The starting design is a 73-residue helical minibinder that lays its first helix across Arabidopsis thaliana chalcone--flavanone isomerase 2, with its third helix supporting one edge. All structures and binding outcomes here are computed, not measured.

Target sequence: MPLPSVTPLHVDAFTFPPAVESPASHKRLFLGGAGKFVIVTVIGVYLEAMALPSISAKWKGKNAKELTESVPFFRQLVTGEFEKLARVTMKKRLTGIQYSEKVVENCEEIMKASGKYTRSEAKAIDQFLMVFKNQDFPPGSSIIFAICPKGSLTIAFSKEERVPKTGKAVIKNKLLGEAVLESMIGKNGVSPATRKSLAERLSKLMNKKDPYNEANVNVATKN

Starting design: MSKEDIKELEDRDFDRNFKYTKAYNAIEYSSKTKEEEIAGLKKLLKKMEKEKPDEDLRELMEETRKKIRELEK

In silico complex, binder last:
């Protein structure tokens, strides 16, 4: 599957390259969108190539405003049968406890509202908090969440605004992985800017006659 | 001031500032017009100005002022 050809994004002092390699699947993922969580972080969301035909089946023809306002569109991005990756880069210093406790607050709310919260989710939250317990995140460092459709959440850390080659931890809980991404780009997510960027860029890609017409298409056909 | 007292103040300020960042985002997400967004941001800014600020809250207030200026253009 060729990778959609997209531009990089610059958010404040940080750059999101047009493609990254997942530390979970080692697949190349394309930049769906990026934006800031004001004063706290900048967030980029990368998608597996199969995301584009998957969303196009229902959403081709919608403009950016229609997609930005669509709860079902973002729900499909969160739950779709393709890998998603979020790179979260710190604008200010946060401790692992500060970051993970706020993420867990949001994720618990999302999971409990779904009606599917069980002891399994509580255990996954404990695992999540433990991964972050002794971490420190200076400005410019990054947290990576790779969300696999089969139900694992891979967490990786970098001292830079890069996606590292290997993960730090894997948590096997589908609901938690979905909640992490939902907490960023969902209806009440922390980054309406990232949500809007995704809508704009994916609308353009779905409506393009040839989204694969650059060097990435040539690389993919050589395999 | 003890190490524990400093941490308690930092945690309190962090929680307060986080609440304001969520409010800023909620205004951006829920506003249907420029005029609604400007009005919401101005109200939020007035609330933040009543607080005893730290560096992060000062930054958020400046981001809020910047956003209002952008929307008024």
């Amino acid at each position: 599957m060729p990778l959609p050809s997209v531009t990089p994004l610059h958010v404040d002092a940080f750059t999101f390259p047009p493609a990254v390699e997942s530390p979970a699947s080692h697949k190349r993922l394309f930049l769906g969108g990026a934006g800031k969580f004001v004063i706290v972080t900048v967030i980029g969301v990368y998608l597996e190539a199969m995301a584009l035909p998957s969303i196009s089946a229902k959403w081709k023809g919608k403009n950016a405003k229609e997609l930005t306002e669509s709860v079902p569109f973002f729900r499909q991005l969160v739950t779709g049968e393709f890998e998603k990756l979020a790179r979260v880069t710190m604008k200010k210093r946060l401790t692992g406890i500060q970051y993970s406790e706020k993420v867990v607050e949001n994720c618990e709310e999302i999971m409990k509202a779904s009606g599917k919260y069980t002891r399994s989710e509580a255990k996954a939250i404990d695992q999540f908090l433990m991964v972050f317990k002794n971490q420190d995140f200076p400005p410019g460092s990054s947290i990576i969440f790779a969300i696999c459709p089969k139900g694992s959440l891979t967490i990786a850390f970098s001292k830079e605004e890069r996606v590292p080659k290997t993960g730090k931890a894997v948590i096997k809980n589908k609901l938690l992985g979905e909640a992490v991404l939902e907490s960023m780009i969902g209806k009440n997510g922390v980054s309406p800017a990232t949500r809007k960027s995704l809508a704009e860029r994916l609308s353009k890609l779905m409506n393009k006659k040839d989204p694969y017409n650059e060097a990435n298409v040539n690389v993919a056909t050589k395999n | 001031m003890s190490k524990e007292d400093i941490k308690e103040l930092e945690d309190r300020d962090f929680d307060r500032n986080f609440k304001y960042t969520k409010a800023y985002n909620a205004i951006e997400y829920s506003s249907k017009t420029k005029e609604e967004e400007i009005a919401g941001l101005k109200k939020l800014l007035k609330k933040m100005e009543k607080e005893k600020p730290d560096e992060d809250l000062r930054e958020l207030m400046e981001e809020t002022r910047k956003k209002i200026r952008e929307l008024e253009k």

Along helix 1, binder F14, D15 and F18 surround target K102, while T21 and Y24 cover the target's hydrophobic F37, V38 and I39 stretch. Binder N25, E28 and Y29 gather around target P192. Helix 3 also meets target V38 and I39, and forms salt bridges with target K36 and K92. Each design below is compared with the parent sequence, meaning the best one so far.

## Design 1: N25F, Y29W, E59W

Binder N25 hydrogen-bonds to the target V190 backbone, Y29 rests against target P192 and R195, and E59 touches target I39. Putting large aromatics at all three is predicted to impair binding severely. No reliable binding mode emerges, so the cause is unclear.

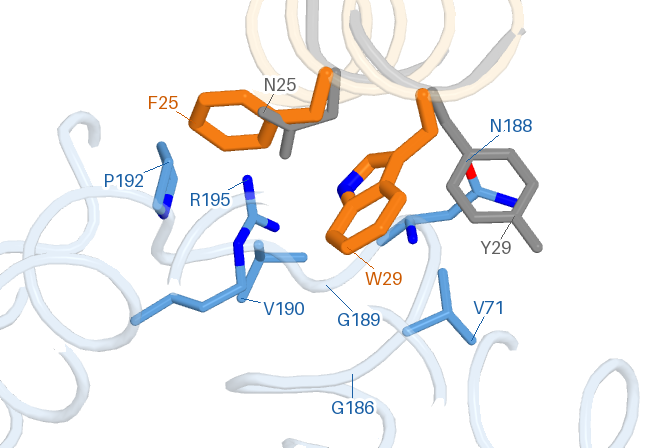
N25F and Y29W near target V190, P192 and R195, with the old binder overlaid on the new pose, old side chains gray, new ones orange and target residues blue. Only one of the repeated predictions is pictured each time, with dashes for its possible hydrogen bonds; only those that persist from model to model count as bonds in the text.

## Design 2: F14N, Y24L

Binder F14 lies against target L94, Q98 and K102, and Y24 against target V38. Replacing both rings is predicted to be harmful. N14 only grazes the target, L24 makes no lasting contact, and binder D15 loses its salt bridge. Reduced hydrophobic packing is the likely cost.

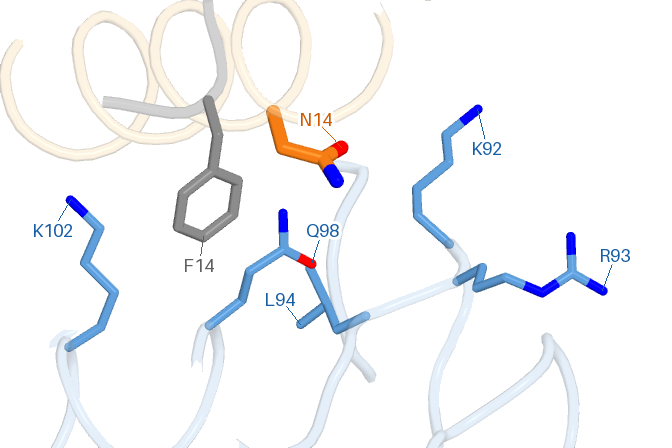
F14N beside target L94, Q98 and K102.

## Design 3: Y24W, L60W

Both original residues touch target V38, and L60 also reaches target I39. The two tryptophans are predicted to impair binding. They keep those partners, but binder T21 loses both and E63 loses target V38, suggesting that the added bulk holds their neighbors away.

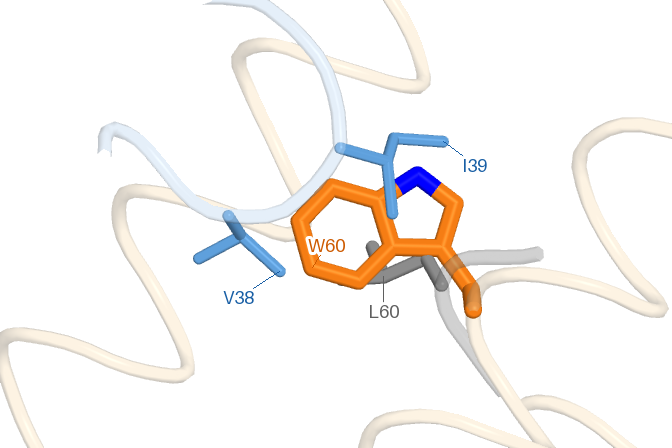
L60W beside target V38 and I39.

## Design 4: N25W

This change affects only the asparagine that sits against target V190 and P192. It is predicted to be very harmful, and the binder can no longer be placed reliably. The indole probably needs more room than this spot offers.

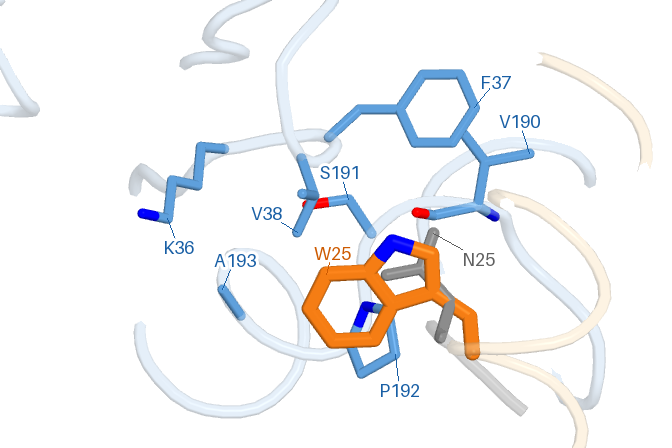
N25W among target F37, V38, V190 and P192.

## Design 5: N25Y

Tyrosine now replaces the same asparagine, with its hydrogen bond to the target V190 backbone. Predicted binding is sharply impaired, again without a dependable pose. The trouble seems to extend to large, rigid rings generally, which could also explain design 1.

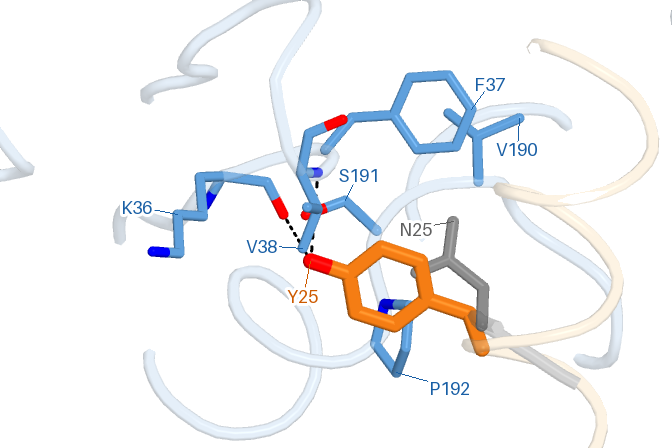
N25Y among target F37, V38, V190 and P192.

## Design 6: F18Y, N25A

Binder F18, between target F37 and K102, gains a hydroxyl, while N25 gives up its hydrogen bond to target V190. Together the changes are predicted to improve binding greatly, and this becomes the parent sequence.

Y18 keeps the ring contacts and adds a hydrogen bond to target N106. A25 nestles against target V190, while binder T21 and K22 newly reach target V40 and V190, respectively. The hydroxyl or a closer seating of the helix could be responsible, and this design cannot separate them.

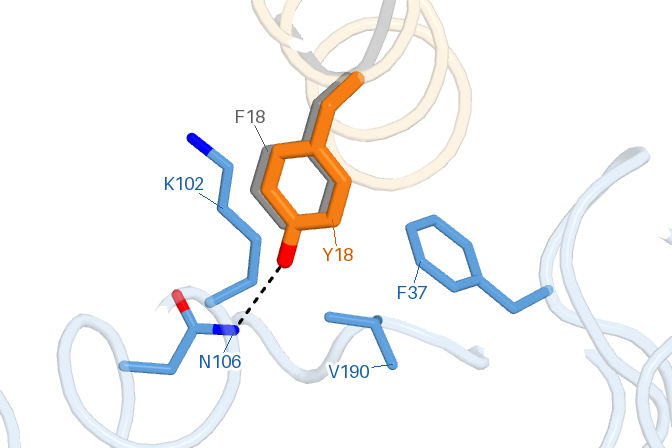
F18Y with target F37, K102 and N106.

## Design 7: A25E, E28R, Y29M

Binder A25 touches target V190, E28 touches target P192, and Y29 now spans target K187, N188, P192 and R195. The three changes are predicted to be harmless but bring no gain, so they are dropped. E25 hydrogen-bonds to the target V38 backbone, R28 only brushes target P192, and M29 still meets target P192 and R195. Position 25 apparently can accommodate a flexible side chain.

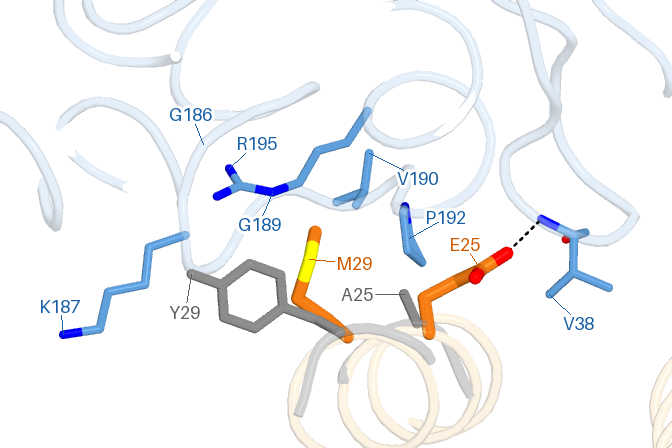
A25E and Y29M near target V38, V190, P192 and R195.

## Design 8: Y18V, L60R, E63F

Binder Y18 contacts target F37, K102 and N106, L60 covers target V38 and I39, and E63 pairs with target K36. A severe loss of binding is predicted, with no trustworthy pose. Removing a ring, putting charge on a hydrophobic patch and giving up a salt bridge could each contribute.

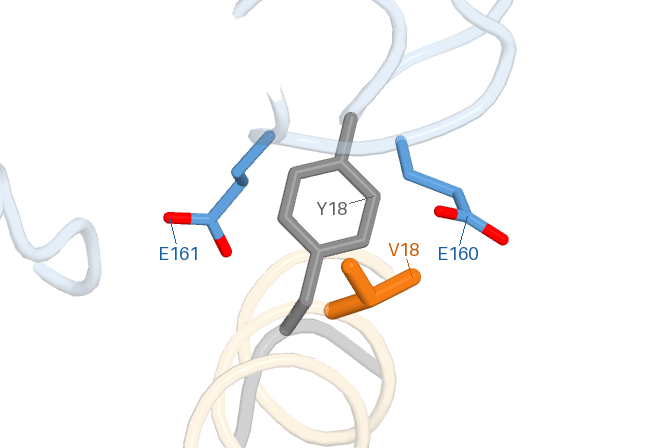
Y18V with target E160 and E161, the old binder overlaid on the new pose.

## Design 9: T21W, A25I

Binder T21 lies along target F37 through V40, and A25 faces target V190. Enlarging both is predicted to impair binding slightly. W21 retains most of the threonine's partners and I25 adds target F37, V38 and P192, but binder Y18 loses target F37. The new contacts may come at the price of crowding.

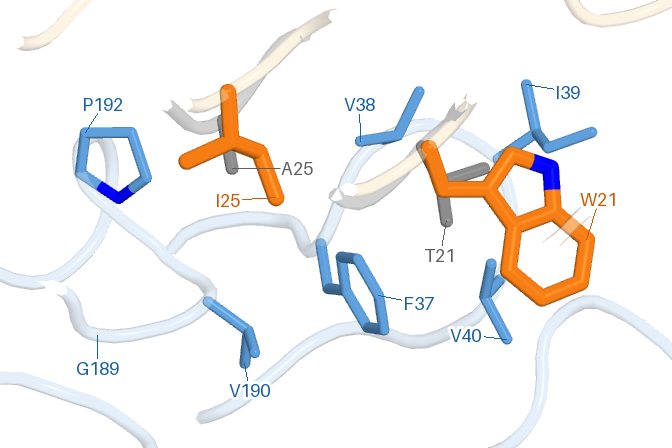
T21W and A25I near target F37 through V40, V190 and P192.

## Design 10: F14W

The phenylalanine being replaced sits on target L94, Q98 and K102. Tryptophan is predicted to be slightly helpful and joins the parent sequence. It keeps those contacts, extends to target V40 and hydrogen-bonds to the target Q98 backbone. The broader ring and its NH plausibly outweigh a lost salt bridge between binder E59 and target K92.

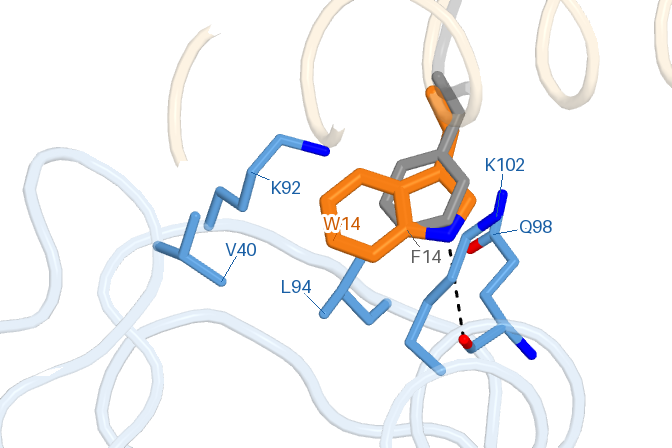
F14W with target V40, L94, Q98 and K102.

## Design 11: I6K, Y29G, S30N

Binder I6 and S30 make no consistent target contact, whereas Y29 lies across target K187, N188, P192 and R195. Predicted binding is essentially unchanged, and the parent sequence stays. K6 remains off the interface, and G29 and N30 only skim it. The tyrosine seems to contribute less than its footprint suggests.

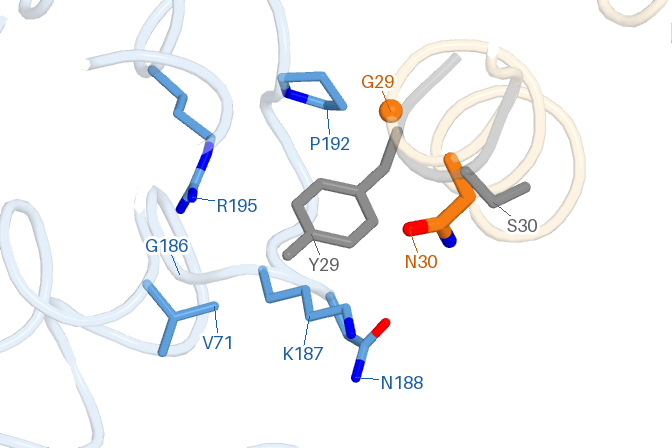
Y29G and S30N near target K187, N188, P192 and R195.

## Design 12: W14M, Y18K, Y24F

Binder W14 and Y18 flank target K102 and hydrogen-bond to target Q98 and N106, respectively, while Y24 touches target V38. This combination is predicted to be very harmful. The binder shifts, with M14 and K18 both against target F37 and F24 still on target V38. Binder K22 loses its hydrogen bond, and D15 ends up near the like-charged target E105. The two lost rings probably help hold the helix in register.

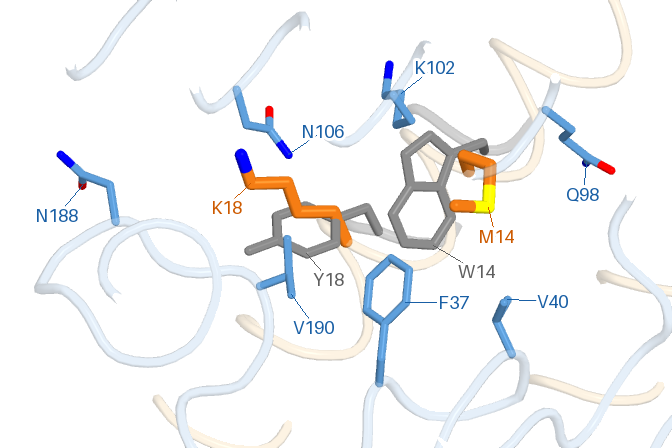
W14M and Y18K near target F37, V40, K102 and N106, the old binder overlaid on the new pose.

## Design 13: Y18F

This reversal removes the hydroxyl that bonds to target N106. It is predicted to be harmless, though with no gain the parent sequence keeps Y18. F18 still contacts target F37 and K102, so the ring appears sufficient. By inference, N25A supplies most of the improvement in design 6.

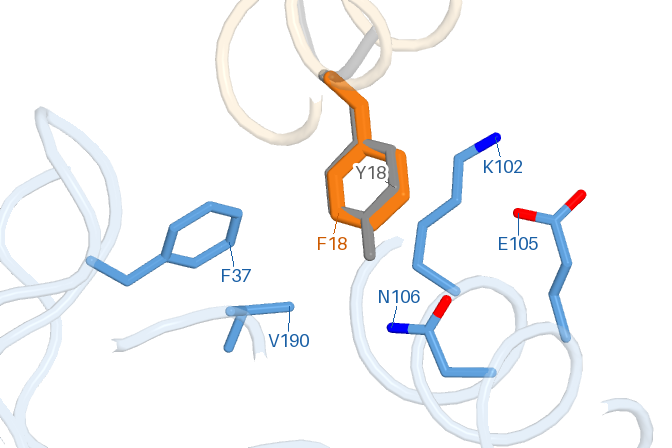
Y18F with target F37, K102 and N106.

## Design 14: Y29G, K73Q

Binder Y29 covers the target surface around P192, and the terminal K73 has no regular partner. Changing both is predicted to be neutral, and neither change is kept. G29 hardly reaches target P192, Q73 stays free, and binder E59 regains its salt bridge to target K92. The ring again looks dispensable.

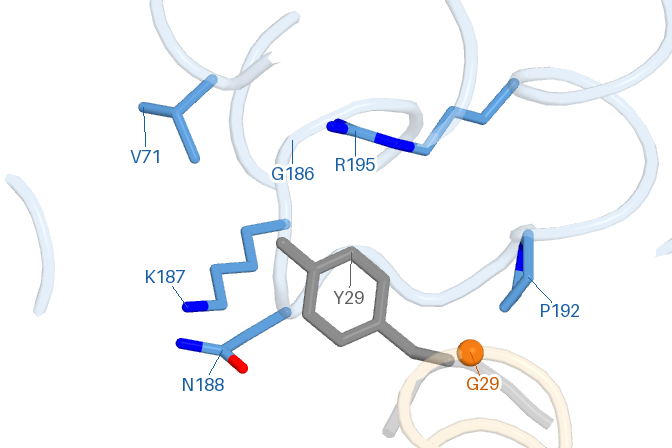
Y29G near target K187, N188, P192 and R195.

## Design 15: Y29Q, L60I

Here the tyrosine over target P192 changes along with the leucine on target V38 and I39. Binding is predicted to stay about level, leaving the parent sequence in place. Q29 keeps only target P192, and I60 only target I39. Binder T21 trades several packing contacts for a hydrogen bond to the target V38 backbone, which may compensate.

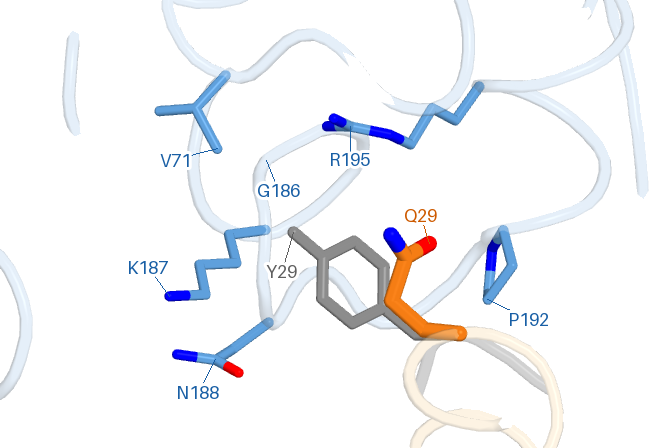
Y29Q near target K187, N188, P192 and R195.

## Design 16: D13N, T21A, K34P

Of these binder residues, only T21 steadily touches the target, along F37 through V40. The set is predicted to improve binding slightly, and all three changes enter the parent sequence. A21 contacts just target F37, while N13 and P34 remain off the interface. The contacts do not explain the gain, and no single change can be credited.

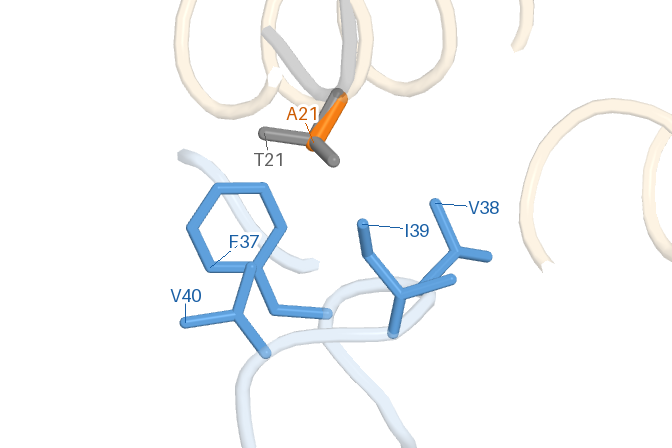
T21A beside target F37, V38, I39 and V40.

## Design 17: E28M, Y29W, D56E

Binder E28 and Y29 share target P192, and D56 forms a salt bridge with target K92. These changes are predicted to be harmful. M28 and E56 preserve the old contacts, while W29 hydrogen-bonds to target N188 but leaves target P192. Binder W14 also loses target V40, and E59 loses target I39, so a small disturbance across the interface may be responsible.

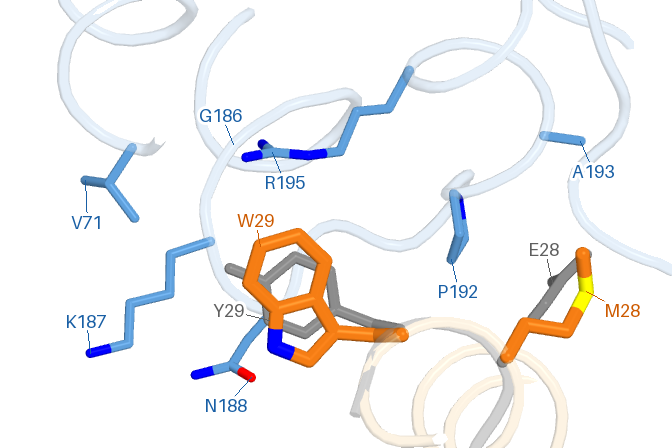
E28M and Y29W near target N188, P192 and R195.

## Design 18: E28I, Y29D

The same two binder residues over target P192 become an isoleucine and an aspartate. The prediction is for little effect on binding, so the parent sequence holds. Both still touch target P192, and D29 hydrogen-bonds to the target N188 backbone. This end of the helix seems tolerant of moving the charge.

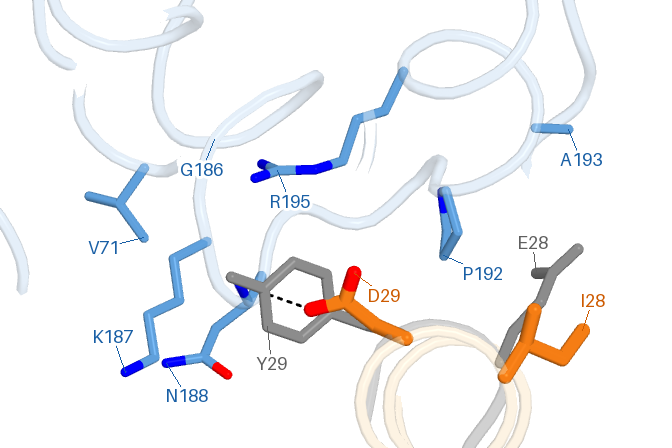
E28I and Y29D near target N188, P192 and R195.

## Design 19: K22V, Y29I

Binder K22 donates a hydrogen bond to target N106, and Y29 meets target K187, N188, P192 and R195. The branched replacements are predicted to be harmless, without a benefit to carry forward. V22 contacts target F37 instead, and I29 keeps all the tyrosine's partners except target N188. As in design 13, one hydrogen bond to target N106 appears expendable.

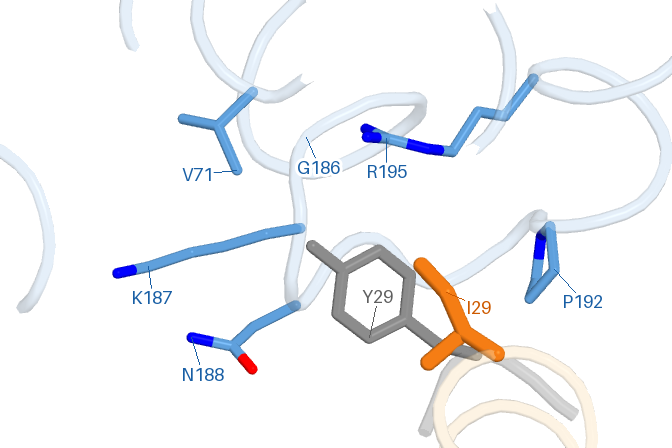
Y29I near target K187, N188, P192 and R195.

## The best design and what the target favors

Design 16 is the best overall and is predicted to bind far better than the start. It carries D13N, F14W, F18Y, T21A, N25A and K34P, and its interface is modelled with confidence.

Final sequence: MSKEDIKELEDRNWDRNYKYAKAYAAIEYSSKTPEEEIAGLKKLLKKMEKEKPDEDLRELMEETRKKIRELEK

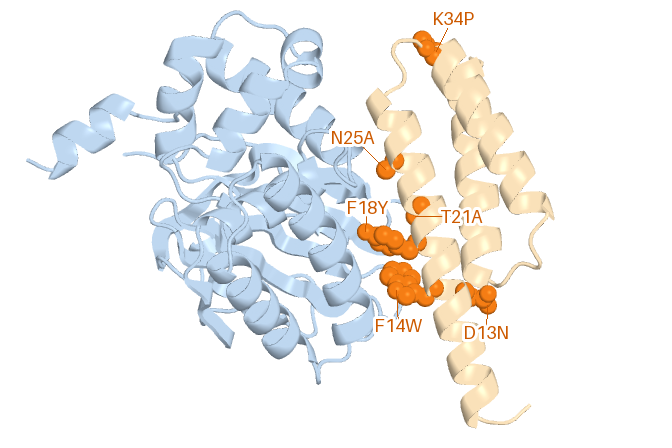
The whole final complex, with the target pale blue, the binder pale orange and side chains that differ from the start as orange spheres.

The predictions favor a helix with aromatic residues at binder positions 14 and 18, flanking target K102. Tryptophan has a slight edge at 14, where it reaches target V40 and the Q98 backbone. Either phenylalanine or tyrosine serves at 18, against target F37. Farther along, they favor alanine at 25, facing target V190 and P192, and alanine also suits 21, though that change is never isolated.

The best model supports this core with binder Y24 and L60 on the hydrophobic patch at target V38, and with D15, D56 and E63 paired to target K102, K92 and K36. Binder positions 22, 28 and especially 29 accept varied side chains.

Above all, the predictions argue against a large aromatic at binder position 25 and against removing the rings at 14 and 18. Tryptophan at 21, 24, 29, 59 or 60 also appears only in designs with poorer predicted binding, although always alongside other changes.